The target is a PepSY domain-containing protein from Terriglobia.

Target sequence: MIDVKQAVQIAKAKAIEILEKNSSTLEEIEREMYKGRDVWFITLSVPRDVEELPVMARLSADPLQYKRFLIDAETGELAAIQLRETASR

Starting nanobody, numbered sequentially along the chain: QVQLQESGGGLVQAGGSLRLSCAASGRTSSLLIMGWFRQAPGKEREFVAAVILSLDITYYADSVKGRFTISRDNAKNTVFLQMNSLKPEDTAVYYCAGNERVRGVGEASSYAYWGKGTQVTVSS

Structure prediction before any mutation:
């Protein structure tokens, strides 16, 4: 069993390890049954890699992207990372 | 269910301070976030401050940053709003809010539980 503090720590660690994002901000926390598992849904905002975009796209690009980490609440296993497009809530 | 009860409101002169309290009771183990909203006459309810209870991560509206501090009592399900350097513009009914999810921290629609409110009046 892992609590919300451990789930957030795992999500931030996975943002560094897998996404190479050293800076992230906690945006959402939910806990739900997902595919028969008790899962923490942790949404982090991370910087977007805007230097990879054409100049005109950079002018309109959101400086943040939102990643949702699905963390098994019993084991702490990272089950998935999802793009979270509905940052407005 | 969760019940929220505010206290500590009152009348204070500009430049003064007040401390609001919000006590949560009932099924409180599922609460993840508590916070404060305020509503002045003729205005929409606006976000003031919130804290993620188990993480002590805090959020503030720009209009109160540096003047207000949200905190909680670890021994009780109680959240405080310390309001310093009060201005007449801070006059409002202050509402305690809570939720079992953290989502849209500054949005009133993201909070399921609400207190009845406590009046804060700042005279010039």
């Amino acid at each position: 069993m892992i609590d919300v503090k451990q789930a957030v720590q795992i999500a931030k660690a996975k943002a560094i390890e897998i996404l190479e994002k050293n800076s992230s901000t906690l945006e959402e926390i939910e806990r739900e049954m997902y595919k028969g598992r008790d899962v923490w849904f942790i949404t982090l905002s991370v910087p977007r890699d805007v230097e990879e975009l054409p100049v005109m796209a950079r002018l309109s690009a959101d400086p943040l992207q939102y990643k949702r980490f699905l963390i098994d609440a019993e084991t702490g296993e990272l089950a998935a990372i999802q793009l979270r497009e509905t940052a407005s809530r | 269910q969760v019940q929220l009860q505010e206290s500590g409101g009152g009348l204070v002169q500009a430049g003064g301070s007040l401390r609001l309290s919000c006590a949560a009771s009932g099924r409180t183990s599922s609460l993840l976030i508590m916070g404060w909203f305020r509503q002045a006459p003729g205005k929409e309810r606006e976000f003031v401050a919130a804290v993620i209870l188990s993480l002590d991560i805090t959020y503030y509206a720009d209009s109160v940053k540096g003047r207000f501090t949200i905190s909680r009592d670890n021994a009780k399900n109680t959240v405080f709003l310390q309001m310093n350097s009060l201005k007449p513009e801070d006059t409002a009914v202050y509402y305690c809010a809570g939720n079992e999810r953290v989502r849209g921290v500054g949005e009133a629609s993201s909070y399921a539980y609400w207190g009845k409110g406590t009046q804060v009046t700042v005279s010039s």

Every structure and outcome here was computed rather than measured, with the effect of each mutation inferred from a model's assessment of the predicted interface.

## Mutant 1: N99D

N99D, in the nanobody's CDR3, made the design more likely to bind, by the model. Neither Asn99 nor Asp99 kept a steady contact with the target. Nearby in the loop, Arg101 lost its salt bridge to target Glu32, and Val102 stopped packing against target Glu28. The contacts therefore did not explain the gain. This mutant became the working design.

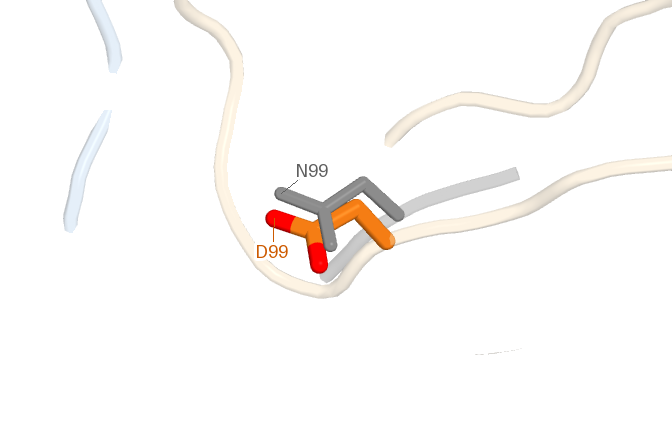
N99D, with the old side chain in gray and the new one in orange; target residues, blue in these close-ups, are too distant to appear here. Each close-up shows one of several predicted models, with close polar atoms joined by dashes; a bond that most other predictions lack is treated as absent in the text.

## Mutant 2: A112D

With A112D, also in CDR3, the nanobody was expected to be a weaker binder than the working design. The mutation added a negative charge, but neither side chain touched the target consistently, leaving the cause unclear. Ala112 stayed.

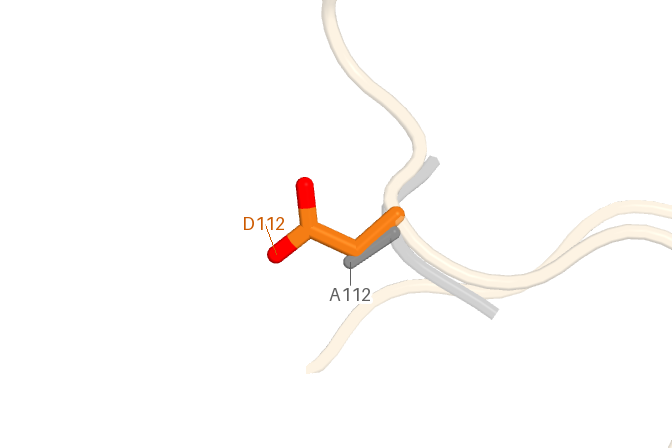
A112D, with no target residue near enough to draw.

## Mutant 3: L55D

L55D, in CDR2, left the nanobody far less likely to bind, by the model. Leu55 had packed against Lys5 in a target helix, and with aspartate the model could no longer place the nanobody confidently. An acid beside a lysine can look attractive, but lysine also has a long hydrocarbon stem, which was probably what leucine used. The mutation was dropped.

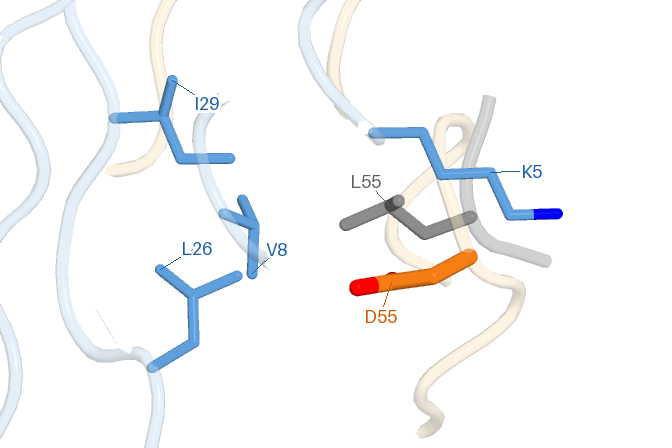
L55D beside target Lys5, Val8, Leu26 and Ile29.

## Mutant 4: S54V/L55F/V102T

The combination S54V/L55F/V102T was expected to be a much weaker binder and was discarded. In CDR2, Ser54 had grazed target Val4 while Leu55 lay against Lys5. In CDR3, Val102 had packed on Ile29 of a target strand and formed a backbone-to-backbone hydrogen bond with it. The mutant had no reliable pose. Phenylalanine added bulk and threonine put a hydroxyl into a nonpolar contact, but no single mutation could be blamed.

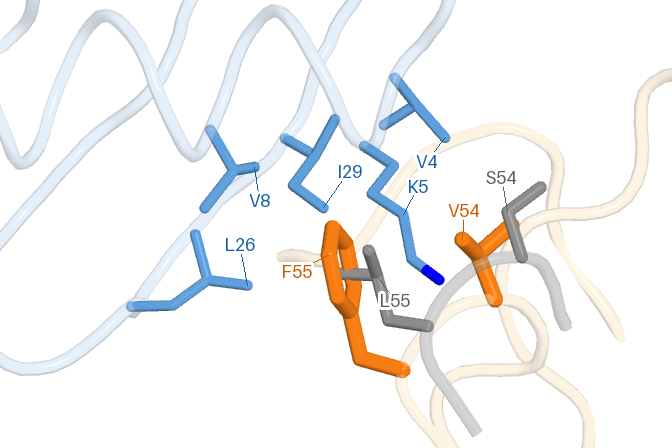
L55F and S54V near target Val4, Lys5, Val8, Leu26 and Ile29.

## Mutant 5: I57F

By the model, I57F in CDR2 made binding less likely. Ile57 had only brushed target Leu26, whereas phenylalanine packed against it, and the nanobody's Val102 regained its contact with target Glu28. These additions did not account for the decline, and showed that more contact need not mean a better prediction. Ile57 was kept.

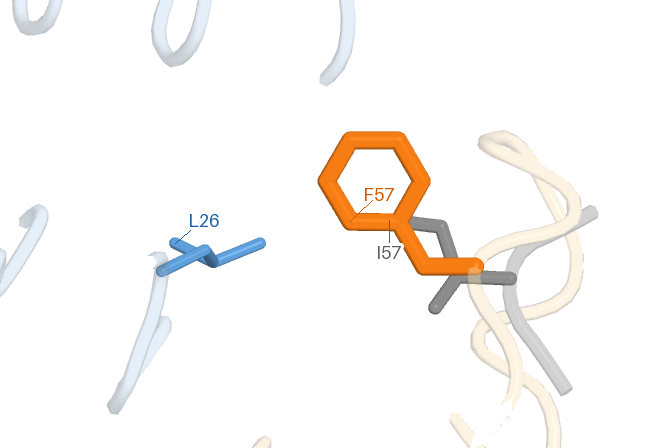
I57F next to target Leu26.

## Mutant 6: R101H

R101H produced what was expected to be a far weaker binder. Arg101 in CDR3 had rested against target Glu30, and the histidine version could not be docked with confidence. Histidine is shorter and mostly uncharged at neutral pH, so it may have lacked both the reach and the charge suited to this acidic strand. The working design retained arginine.

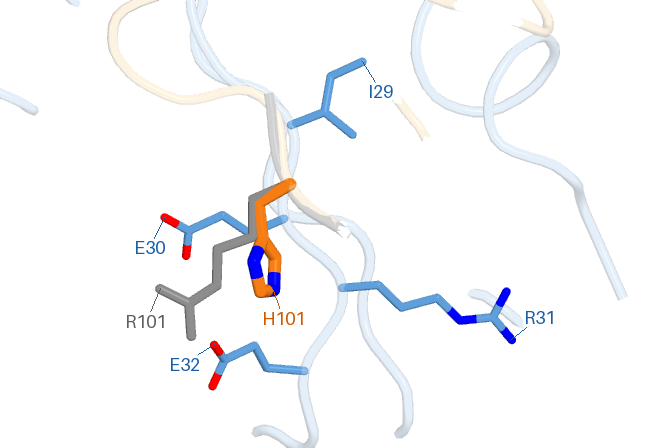
R101H alongside target Ile29, Glu30, Arg31 and Glu32.

## Mutant 7: L55Y

The L55Y mutant was much less likely to bind, according to the model. Where Leu55 had packed on target Lys5, tyrosine left no dependable binding pose. Since both a small acid and a large aromatic had now fared badly on their own, the site seemed to need a particular shape as well as a nonpolar surface. Leucine remained.

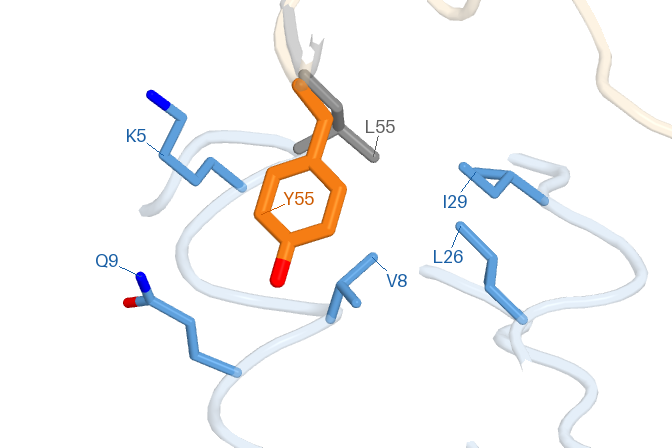
L55Y among target Lys5, Val8, Gln9, Leu26 and Ile29.

## Mutant 8: S54Q

S54Q was expected to give a stronger binder. Ser54 in CDR2 had hardly reached target Val4, but glutamine packed against it. The longer side chain plausibly closed a gap to the helix, offering its methylene groups to the valine. S54Q joined N99D in the working design.

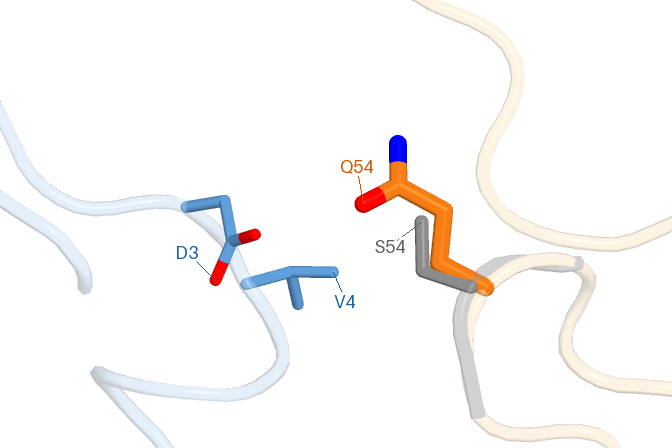
S54Q beside target Asp3 and Val4.

## Mutant 9: A108E

After A108E, the nanobody was about as likely to bind as before, by the model. This CDR3 position made no lasting target contact as either alanine or glutamate, consistent with the extra charge mattering little. The mutation was not carried forward.

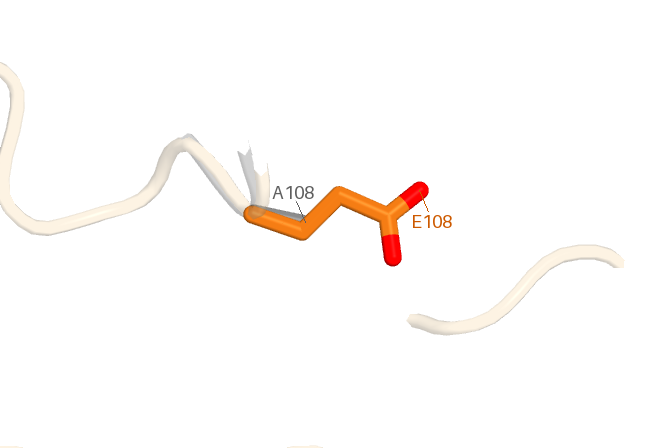
A108E, with no target residue within drawing distance.

## Mutant 10: Q54L/R101Y/R103Y

Together, Q54L/R101Y/R103Y were expected to make a much weaker binder. Gln54 had packed on target Val4, while Arg101 and Arg103 lay against target Glu30 and Glu28, respectively. Arg103 had also been close to the like-charged target Arg84. Tyrosine removed that possible repulsion, yet the mutant had no convincing pose. Losing two positive charges beside the glutamates was a plausible cause, though it could not be separated from the change at 54. All three were set aside.

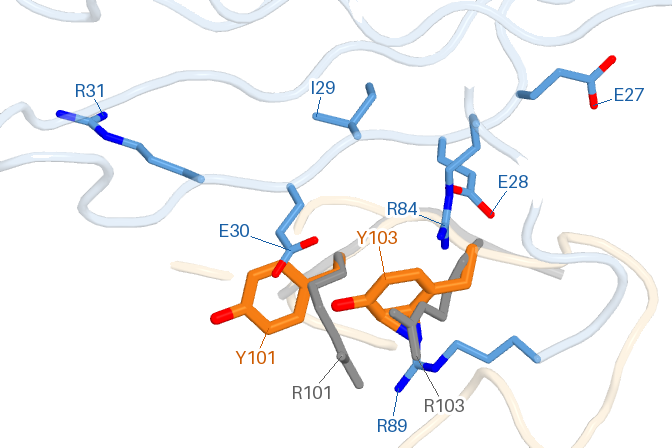
R103Y and R101Y near target residues Glu27 through Arg31, Arg84 and Arg89.

## Mutant 11: D56G

D56G left the expected binding strength essentially unchanged. Although it sat next to Leu55 in CDR2, Asp56 had no steady target contact, and neither did glycine. Its side chain appeared dispensable, but with nothing gained, the working design kept it.

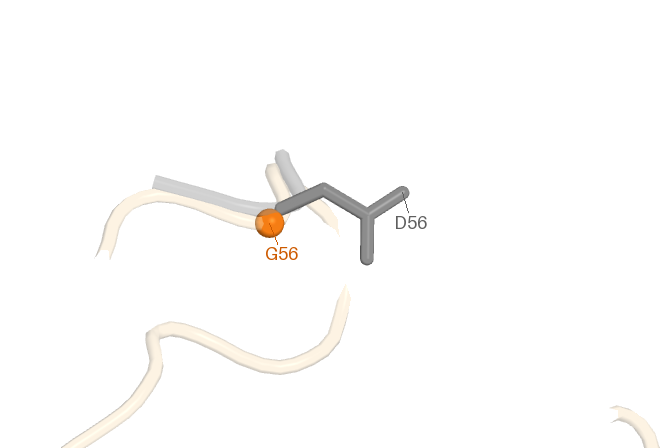
D56G, too far from the target for any of its residues to be shown.

## Mutant 12: S30G/L53P/G104N

S30G/L53P/G104N, one mutation in each CDR, was more likely to bind, by the model. None of these positions contacted the target steadily before or after. Glycine loosens a backbone and proline restricts it, so altered loop shapes might have helped, but the contacts offered no explanation and no mutation could be credited alone. All three entered the working design.

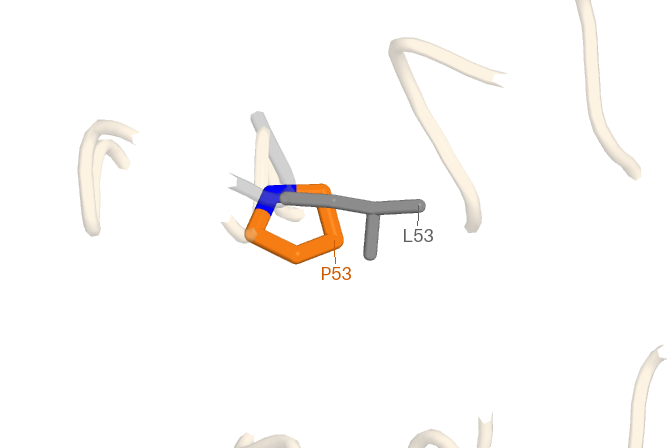
L53P, with no target residue close enough to include.

## Mutant 13: L55V

With L55V, the design was expected to be a far weaker binder. Leu55 had by now been packing on target Val4 and Lys5, whereas valine touched Lys5 and Val8. Elsewhere, the nanobody's Ile52 gained packing on target Ile29 and its Ile57 on target Leu26, while its Tyr59 formed a hydrogen bond to the Leu26 backbone. However, the nanobody's Leu32 lost target Trp40.

Valine is nonpolar like leucine, but shorter and branched closer to the backbone. It apparently shifted how the nanobody sat, and the new contacts did not compensate. Leu55 was retained.

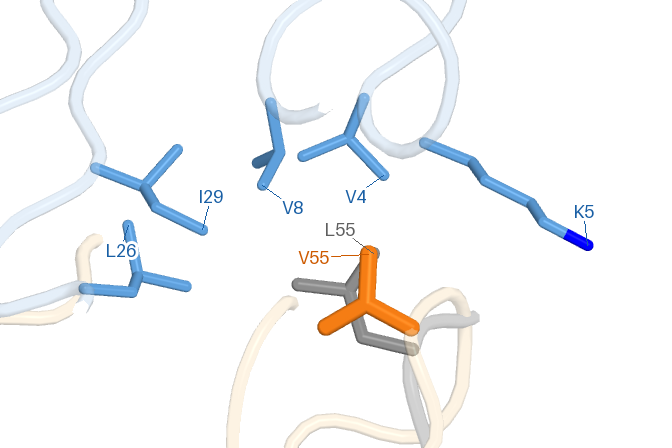
L55V among target Val4, Lys5, Val8, Leu26 and Ile29.

## Mutant 14: L55Y

Tried on the updated working design, L55Y was far less likely to bind, by the model. Leucine's packing on target Val4 and Lys5 gave way to a complex with no trustworthy pose. The changes to neighboring positions 53 and 54 had evidently not made the site hospitable to tyrosine, and it was rejected again.

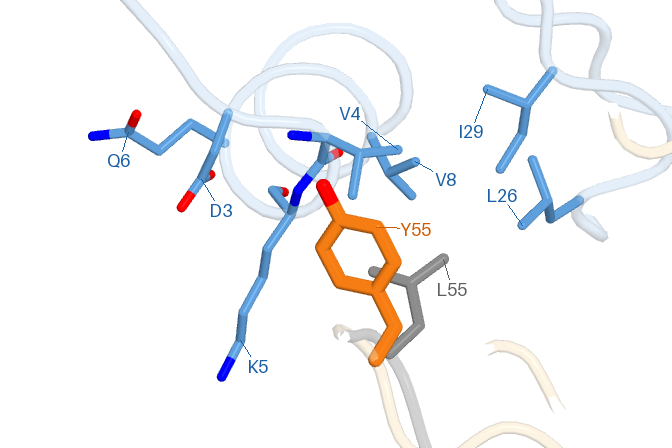
L55Y laid onto the earlier design's pose, near target Val4, Lys5, Val8, Leu26 and Ile29.

## Mutant 15: L32Y/R101Q/R103T

L32Y/R101Q/R103T was expected to be a much weaker binder and was not kept. Leu32 in CDR1 had packed against a hydrophobic cluster of target Val4, Ile29 and Trp40, and the two arginines against target Glu30 and Glu28. The model could not settle on a pose for the mutant. Tyrosine may have crowded the cluster, or the neutral replacements may have suited the acidic strand poorly; this combination could not distinguish the two.

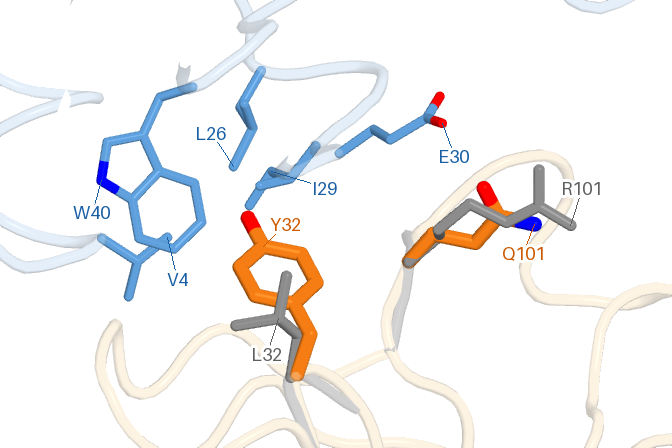
R101Q and L32Y laid onto the earlier design's pose, with target Val4, Leu26, Ile29, Glu30 and Trp40.

## Mutant 16: L55R

L55R made the nanobody much less likely to bind, by the model. Leu55 had fitted against target Val4 and Lys5, and arginine yielded no credible pose. A long, positive side chain was presumably a poor match for a nonpolar spot beside a lysine. Leucine stayed.

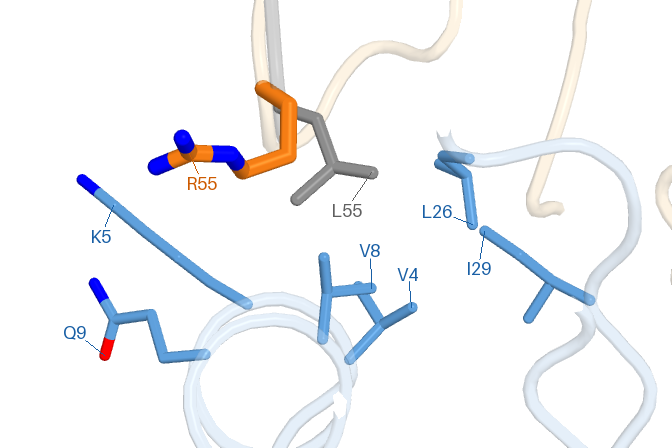
L55R laid onto the earlier design's pose, near target Val4, Lys5, Val8, Gln9, Leu26 and Ile29.

## What the target wants

The best design was mutant 12, carrying S30G/L53P/S54Q/N99D/G104N. It was expected to be a far stronger binder than the starting nanobody, although its predicted interface was only moderately confident.

Final sequence: QVQLQESGGGLVQAGGSLRLSCAASGRTSGLLIMGWFRQAPGKEREFVAAVIPQLDITYYADSVKGRFTISRDNAKNTVFLQMNSLKPEDTAVYYCAGDERVRNVGEASSYAYWGKGTQVTVSS

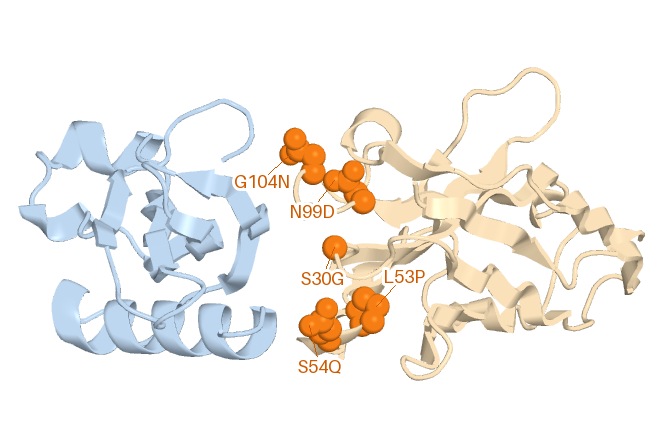
The final complex, with the target in pale blue, the nanobody in pale orange and the side chains that differ from the start as orange spheres.

At the target's helix, the predictions favored leucine at nanobody position 55, packed on Val4 and Lys5. Aspartate, valine, tyrosine and arginine each cost a great deal there. Next door, they preferred glutamine to serine at 54, where it reached target Val4. The nanobody's Leu32 bridged helix and strands through target Val4, Ile29 and Trp40, though it was never changed alone.

Along the target's strand, the favored design held Ile29 through the backbone and side chain of Val102, flanked by Arg101 on target Glu30 and Arg103 on target Glu28. Long, positive side chains appeared to suit this acidic stretch, even without salt bridges in the final model. The evidence was firmest at 101, since 102 and 103 changed only in combinations.

Away from direct contact, the predictions favored Asp99 and the Gly30/Pro53/Asn104 set, for reasons the contacts did not reveal. They argued against aspartate at 112, phenylalanine at 57, histidine at 101 and, most consistently, replacing Leu55.